The target is an RNase H type-1 domain-containing protein, possibly a single domain of it.

Target sequence: MKLSIHTDGGSRGNPGISGGGVVVENQLAEVIFEKAIYFGEKTNNEAEYLALINALTWLKDFSDNNKLEQVDFYLDSKLVVEQMQKNWKIKEPRLRELAQQGWEIINSLPYSVFFHHVLRHKNTQADLLANQAMDSQGL

Starting nanobody, numbered sequentially like the target: QVQLQESGGGLVQPGGSLRLSCAASGSISSFDMMGWYRQAPGKQRELVAAIGSEGKTKYADSVKGRFTISRDNAKNTVYLQMNSLKPEDTAVYYCTAFSEVLQAAYWGQGTQVTVSS

Co-folded model of the target and the binder:
Amino acid sequence: MKLSIHTDGGSRGNPGISGGGVVVENQLAEVIFEKAIYFGEKTNNEAEYLALINALTWLKDFSDNNKLEQVDFYLDSKLVVEQMQKNWKIKEPRLRELAQQGWEIINSLPYSVFFHHVLRHKNTQADLLANQAMDSQGL
Amino acid sequence: QVQLQESGGGLVQPGGSLRLSCAASGSISSFDMMGWYRQAPGKQRELVAAIGSEGKTKYADSVKGRFTISRDNAKNTVYLQMNSLKPEDTAVYYCTAFSEVLQAAYWGQGTQVTVSS
Repeated sequence: MKLSIHTDGGSRGNPGISGGGVVVENQLAEVIFEKAIYFGEKTNNEAEYLALINALTWLKDFSDNNKLEQVDFYLDSKLVVEQMQKNWKIKEPRLRELAQQGWEIINSLPYSVFFHHVLRHKNTQADLLANQAMDSQGL
Repeated sequence: QVQLQESGGGLVQPGGSLRLSCAASGSISSFDMMGWYRQAPGKQRELVAAIGSEGKTKYADSVKGRFTISRDNAKNTVYLQMNSLKPEDTAVYYCTAFSEVLQAAYWGQGTQVTVSS
């Protein structure tokens, strides 16, 4: 089985009210899991990482009962993609800690995980979920 | 499984009014938020109005004073009264519901609103 996972995170202010979205699709482009998460007050980059970590946490649990061959992650954050690929140095301690959590999960998986940077218009469902989680605050 | 069904869209002249309604059915009987988003051709889907379970509301700046959201919790239904409609309000309007406990968002199929002479 191969999965495509889209994540997005953002905040209203930097830092500010923040949220994330996770969308998991199978090889037939059928959505098998979605999540909309409120993160509290975070920076934009923290929210992007937290959305990714939530997706990786789901993936690890899903792998216990499903045989996976490959998982492709799609993010509209070039910073997170390049940092997770170890192409860019992570200077901010909070982001480094989050990246390390992500790598620990990936290293525990018996299959390949890949990261892809995509334009925002190719990440619209994850973006909607993140915005919906943020929009619900204060109601 | 949750299903959202919109109704009330259509063609209207500038300055006219429409009332949208959206009923939620399925295994979940209450939501922390219900609301309306819209998507115009070539644009991203944007919040129009939202209402919480206790009746607090939020509106996009572009619709404040013209649109009113309301909710009937007993019917699990949300309404959008749209007055003083402008051509710029032309879009597909999507009903949505959100459960914080389930961290889940649900969407309707959308209803077309067209404001034209």

All structures and binding effects described here are computed rather than measured, and only experiments could confirm them.

The first variant changes two CDR2 residues, glycine 52 to phenylalanine and lysine 56 to arginine. Gly52 only grazes target Leu139, while Lys56 lies against that leucine and hydrogen bonds to the backbone of target Gly138. The pair is predicted to destabilize the complex greatly, and no reliable binding mode emerges. An aromatic ring may not fit where glycine sits, but the two effects cannot be separated.

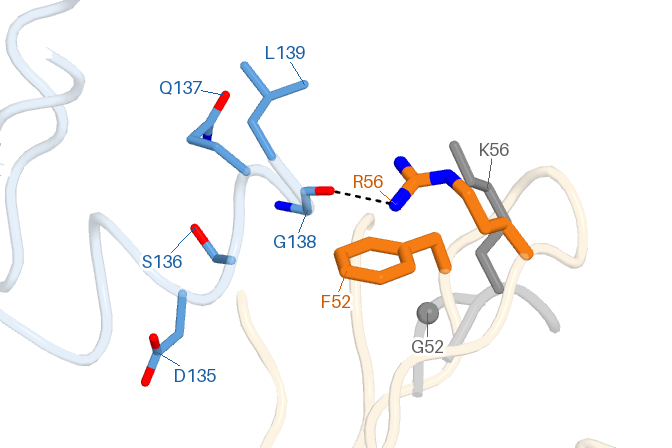
Glycine 52 to phenylalanine and lysine 56 to arginine beside target residues Asp135 to Leu139, with old side chains gray, new ones orange and the target blue. Throughout, dashed lines are the polar contacts of just the one model drawn; the text goes by what most predictions agree on, which may be fewer bonds.

Again from the starting design, lysine 56 to serine is combined with threonine 57 to serine. The lysine contacts target Gly138 and Leu139, whereas the threonine scarcely reaches Leu139. This variant is far inferior by the score and cannot be placed confidently on the target. Serine is probably too short to replace the lysine's contacts, although neither substitution is tested alone.

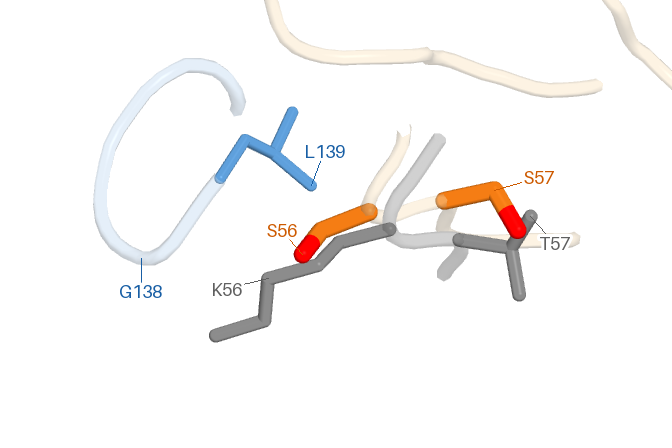
Lysine 56 to serine and threonine 57 to serine, with target Gly138 and Leu139.

Threonine 57 to serine is next paired with glutamine 103 to glutamate in CDR3. Gln103 rests against target Lys35 and Ile37, hydrogen bonds to Lys35, and pairs backbone to backbone with Ala36 on the same strand. Predicted affinity rises sharply, and the running best now carries both substitutions. Glu103 keeps the packing and backbone bond while forming a salt bridge with Lys35, and binder Glu100 gains a hydrogen bond to target Gln137. Since Ser57 remains peripheral, the charge pair is the likelier cause, though it is not isolated.

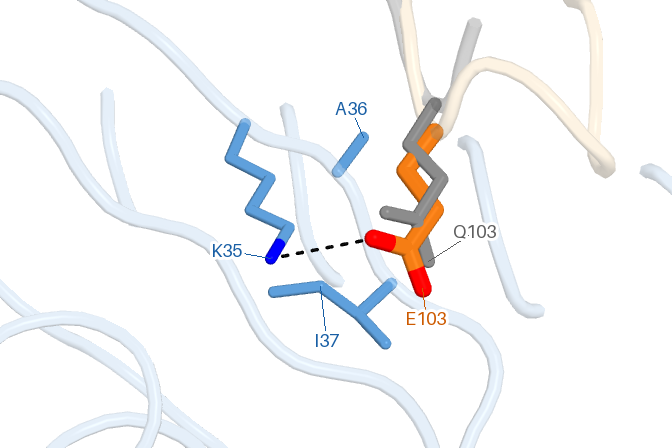
Glutamine 103 to glutamate, with target Lys35, Ala36 and Ile37.

On this background, alanine 50 to threonine enlarges a CDR2 residue that lightly brushes target Leu139. The substitution is expected to hurt considerably. Thr50 packs against the leucine, but binder Lys58 loses its hydrogen bond to the target's Asp135 backbone, and binder Glu100 loses its bond to Gln137. The branched side chain may push this end of the target out of position.

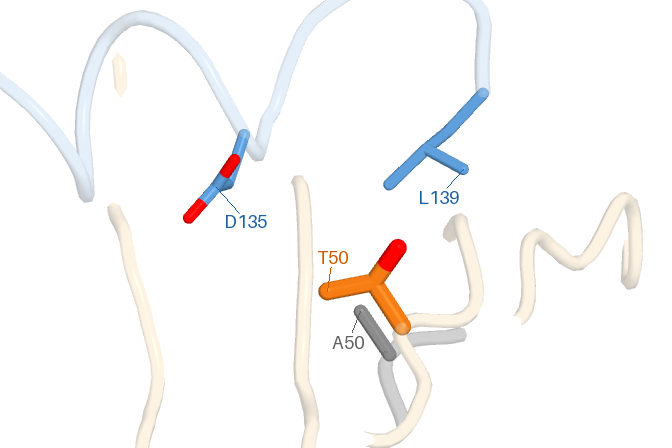
Alanine 50 to threonine, with target Asp135 and Leu139.

Glycine 52 to threonine puts a side chain at another point of marginal contact with target Leu139. Predicted affinity falls steeply, and the model finds no dependable arrangement of the complex. The position may lack room, or the loop may need a backbone conformation that glycine adopts most easily.

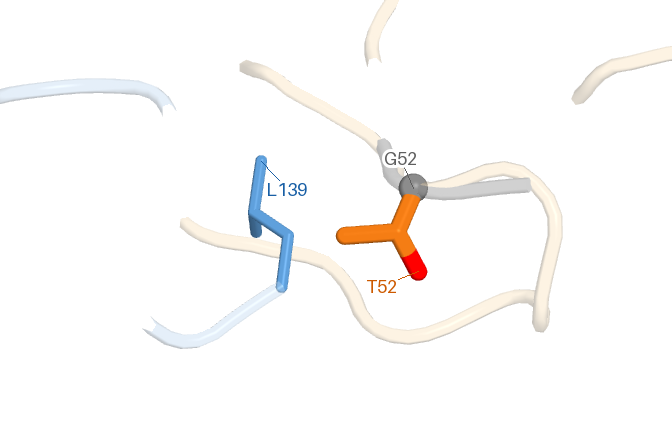
Glycine 52 to threonine, overlaid on the earlier design's pose, with target Leu139.

The neighboring substitution, isoleucine 51 to threonine, alters a residue that also hardly meets target Leu139. The score is essentially unchanged, and the running best retains isoleucine. Thr51 stays at the margin, suggesting that this side chain contributes little directly. Binder Lys56 loses its contacts with target Gly138, here without evident cost.

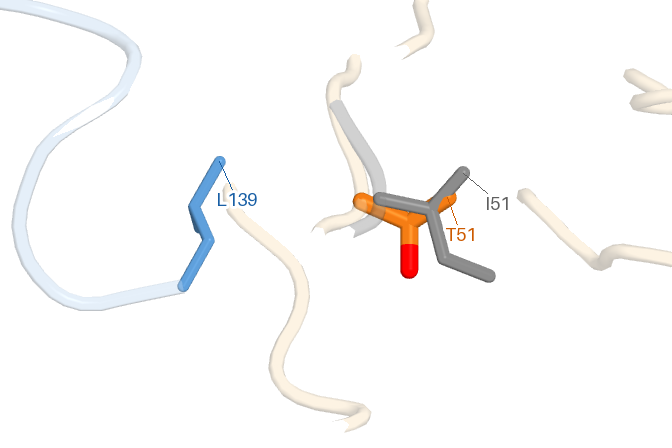
Isoleucine 51 to threonine, with target Leu139.

In CDR1, serine 30 to aspartate replaces a residue with no persistent target contact. The variant is superior by the score and becomes the running best. Asp30 does not engage the target either, although binder Glu100 now rests against target Tyr38. An effect on loop shape or overall charge is possible, but the contacts do not establish a cause.

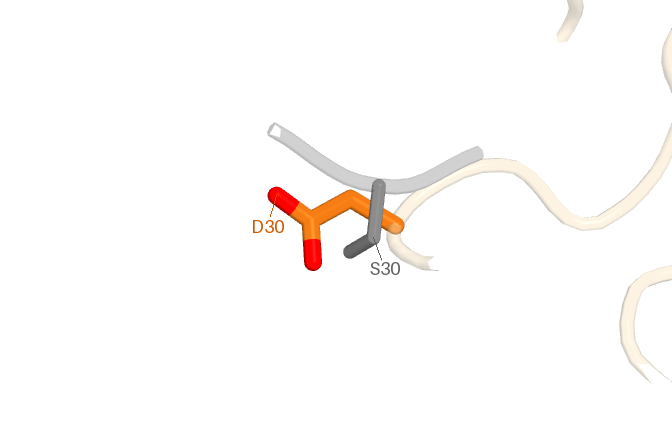
Serine 30 to aspartate, with no target residue near enough to be drawn.

Isoleucine 51 to threonine returns alongside glycine 52 to alanine, both at the fringe of target Leu139. Together they are predicted to destabilize the complex markedly. Ala52 presses against the leucine, and binder Lys56 loses its bond to the target's Gly138 backbone. Because Thr51 alone was neutral, suspicion falls on the added methyl group or on the combination.

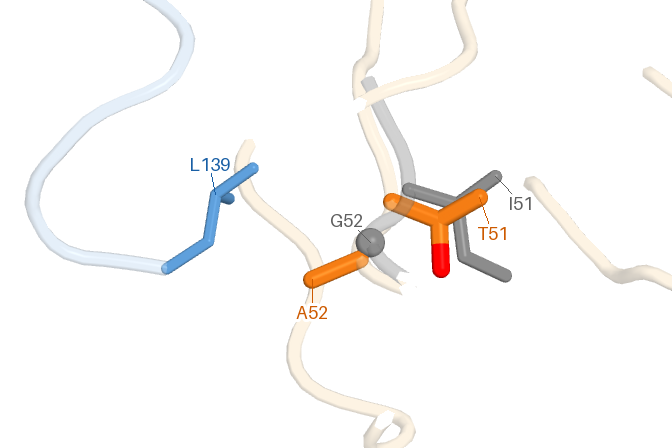
Glycine 52 to alanine and isoleucine 51 to threonine, with target Leu139.

Two CDR3 substitutions follow, threonine 96 to serine and glutamate 103 to proline. Thr96 hydrogen bonds to target Gln132, and Glu103 holds the strand from Lys35 to Ile37. The variant is much inferior to the running best by the score. Ser96 preserves its bond, but Pro103 merely skims target Phe33 to Lys35. Binder Ala105 now pairs with the backbone of target Glu34, and binder Trp107 loses a hydrogen bond to Gln132. Proline has neither a charge nor a backbone NH, which plausibly explains the shifted pairing and much of the loss.

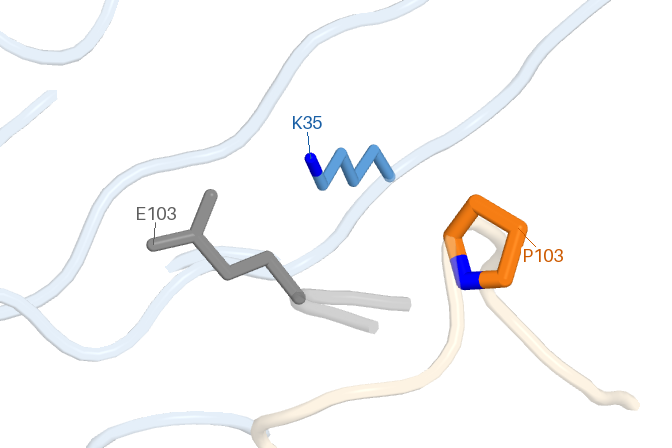
Glutamate 103 to proline, with the old binder overlaid on the new pose and target Lys35 drawn.

Lysine 58 to serine shortens a CDR2 side chain that hydrogen bonds to the backbone of target Asp135 and Gln137 and lies along Asp135 and Leu139. A large fall in predicted affinity results. Ser58 keeps only a faint contact with Leu139, and a new contact between binder Phe98 and target Gln132 does not compensate. Lysine's reach and positive charge probably suit the backbone carbonyls exposed where the target helix ends.

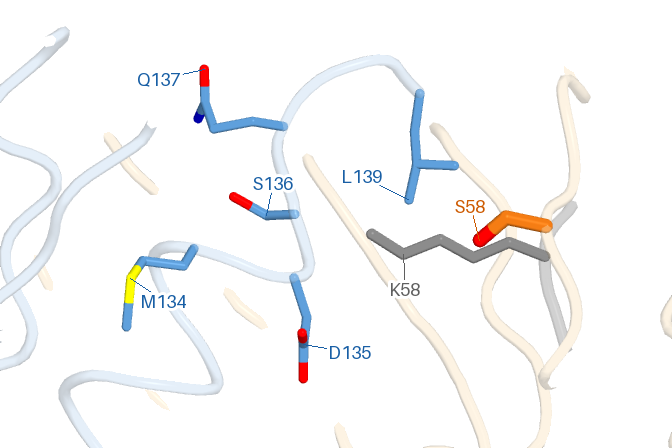
Lysine 58 to serine, with target Met134, Asp135, Ser136, Gln137 and Leu139.

Methionine 33 to arginine introduces a charge where CDR1 nestles against target Asp135, Ser136 and Leu139. This is expected to hurt badly, and no credible pose is obtained. Despite the nearby aspartate, the site seems better suited to a flexible, nonpolar side chain than to a bulky guanidinium group that is costly to bury.

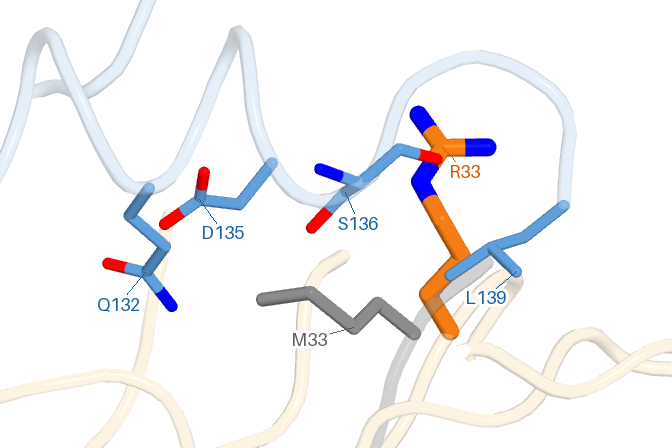
Methionine 33 to arginine, with target Gln132, Asp135, Ser136 and Leu139.

Another variant joins serine 57 to asparagine with phenylalanine 98 to asparagine. Ser57 is at the edge of target Leu139, while the CDR3 phenylalanine bridges strand and helix by contacting target Ala36, Ala133 and Ser136. Predicted affinity falls substantially. Asn57 remains marginal, and Asn98 trades the ring's packing for a hydrogen bond to the Ala36 backbone. Binder Ala105 gains contacts with target Glu34 and Lys35, while binder Met33, Lys58 and Glu100 each lose some packing. Removal of the ring is the more probable cause, though the pairing leaves this unproven.

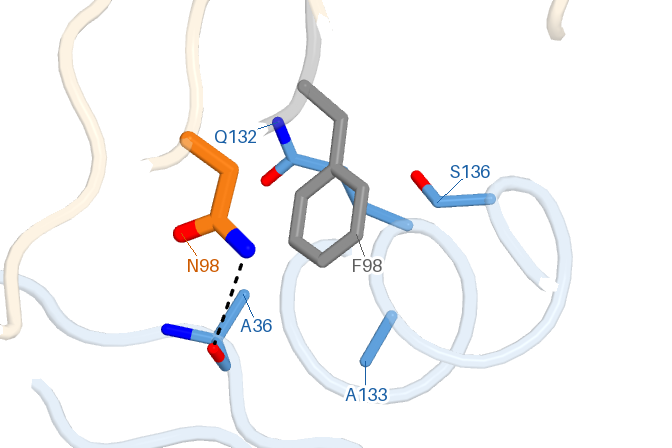
Phenylalanine 98 to asparagine, with target Ala36, Gln132, Ala133 and Ser136.

Phenylalanine 98 to tyrosine adds a hydroxyl to the same ring, next to target Ala36, Ala133 and Ser136. The substitution is predicted to stabilize the complex and is carried into the running best. Tyr98 keeps all of that packing and adds a hydrogen bond to the Ala36 backbone. Asparagine also bonded there, so the polar contact appears to pay when a ring still fills the space.

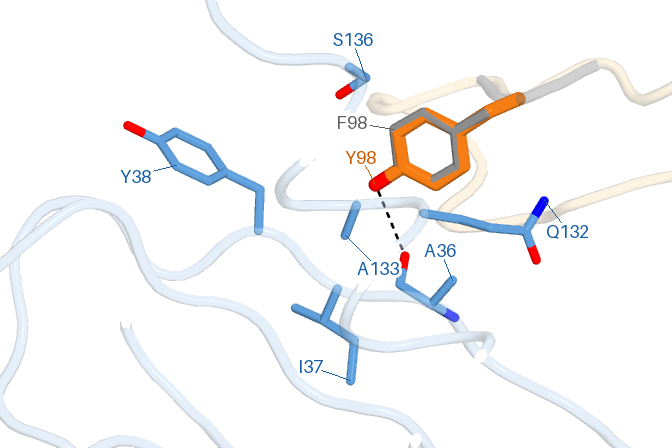
Phenylalanine 98 to tyrosine, with target Ala36, Ile37, Tyr38, Gln132, Ala133 and Ser136.

Glycine 52 to alanine is now examined alone, at the position that just grazes target Leu139. The variant is inferior by the score. Ala52 packs against the leucine, but binder Met33, Lys56 and Glu100 lose packing with target Gln132, Gly138 and Tyr38, respectively. Even a methyl group seems to disturb the fit, consistent with every other variant that replaces this glycine.

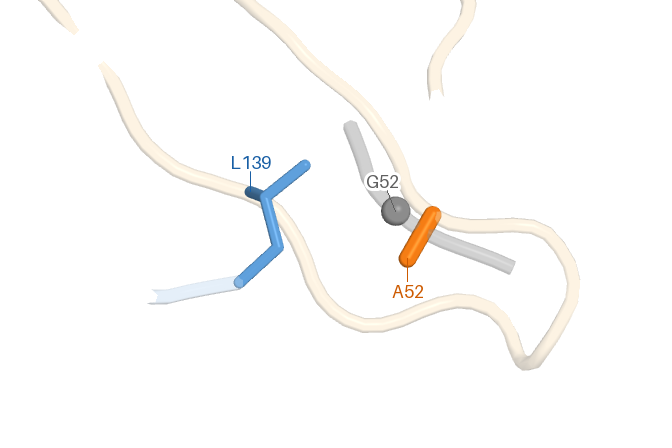
Glycine 52 to alanine, with target Leu139.

Glutamate 100 to methionine alters a CDR3 residue that leans on target Tyr38 and hydrogen bonds to Gln137. Predicted affinity holds about level, so the running best keeps glutamate. Met100 maintains the Tyr38 contact without the hydrogen bond, suggesting that the bond is worth little or that nonpolar packing offsets its loss.

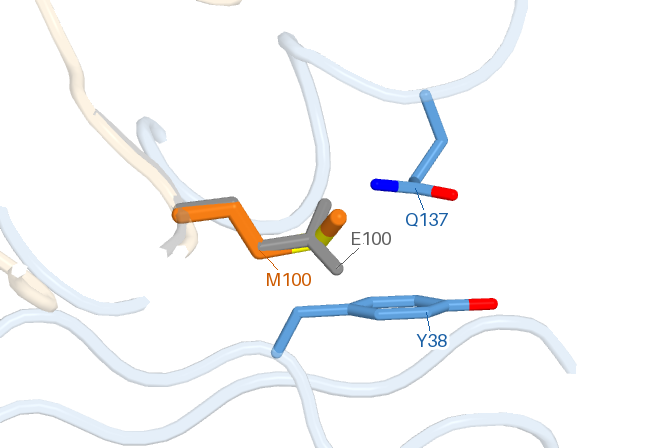
Glutamate 100 to methionine, with target Tyr38 and Gln137.

Threonine 96 to asparagine is combined with glutamate 103 to aspartate. The original residues supply the hydrogen bond to target Gln132 and the salt bridge to Lys35, respectively. The pair is expected to hurt severely and yields no trustworthy pose. Aspartate conserves the charge but may be too short, and asparagine may fit poorly at 96; either could be responsible.

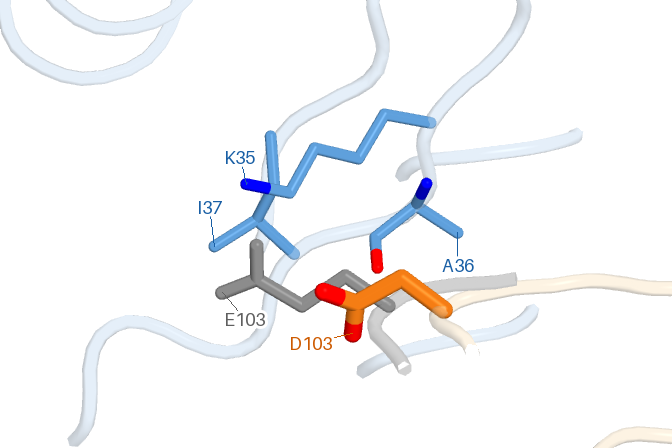
Glutamate 103 to aspartate, with target Lys35, Ala36 and Ile37.

The best design overall carries serine 30 to aspartate, threonine 57 to serine, phenylalanine 98 to tyrosine and glutamine 103 to glutamate. It is far superior to the starting nanobody by the score, and its interface is modelled with confidence.

Final sequence: QVQLQESGGGLVQPGGSLRLSCAASGSISDFDMMGWYRQAPGKQRELVAAIGSEGKSKYADSVKGRFTISRDNAKNTVYLQMNSLKPEDTAVYYCTAYSEVLEAAYWGQGTQVTVSS

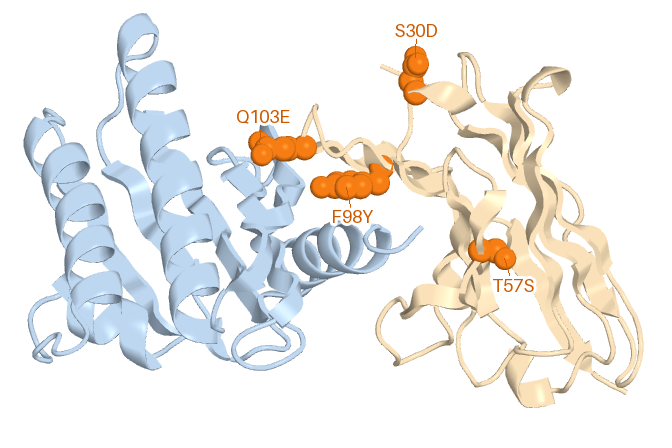
The whole final complex, with the target pale blue, the binder pale orange and side chains that differ from the start as orange spheres.

The predictions favor a binder that grips both the target's Lys35 to Tyr38 strand and its terminal helix and tail. On the strand, they favor glutamate at binder position 103, with its charge near Lys35 and its backbone paired with Ala36. Between strand and helix, they favor an aromatic ring at 98, best of all a tyrosine that also bonds to Ala36. Along the helix, the modelled interface relies on uncharged Met33 and includes Thr96 bonded to target Gln132, while framework Tyr37, Gln44, Arg45, Leu47 and Trp107, none of them varied, cover target Thr124, Leu128, Gln132 and Asp135. At the tail, a long, positive lysine at 58 is favored for reaching the target backbone, with less direct support for another at 56.

Positions 51, 57 and 100 appear more tolerant, and aspartate at 30 is favored for reasons that remain unclear. The predictions weigh against arginine at 33, serine at 58 and, from paired substitutions only, asparagine at 98 and proline or aspartate at 103. They also favor keeping Ala50 and Gly52 small, since added packing against target Leu139 from these positions repeatedly comes at the expense of contacts elsewhere.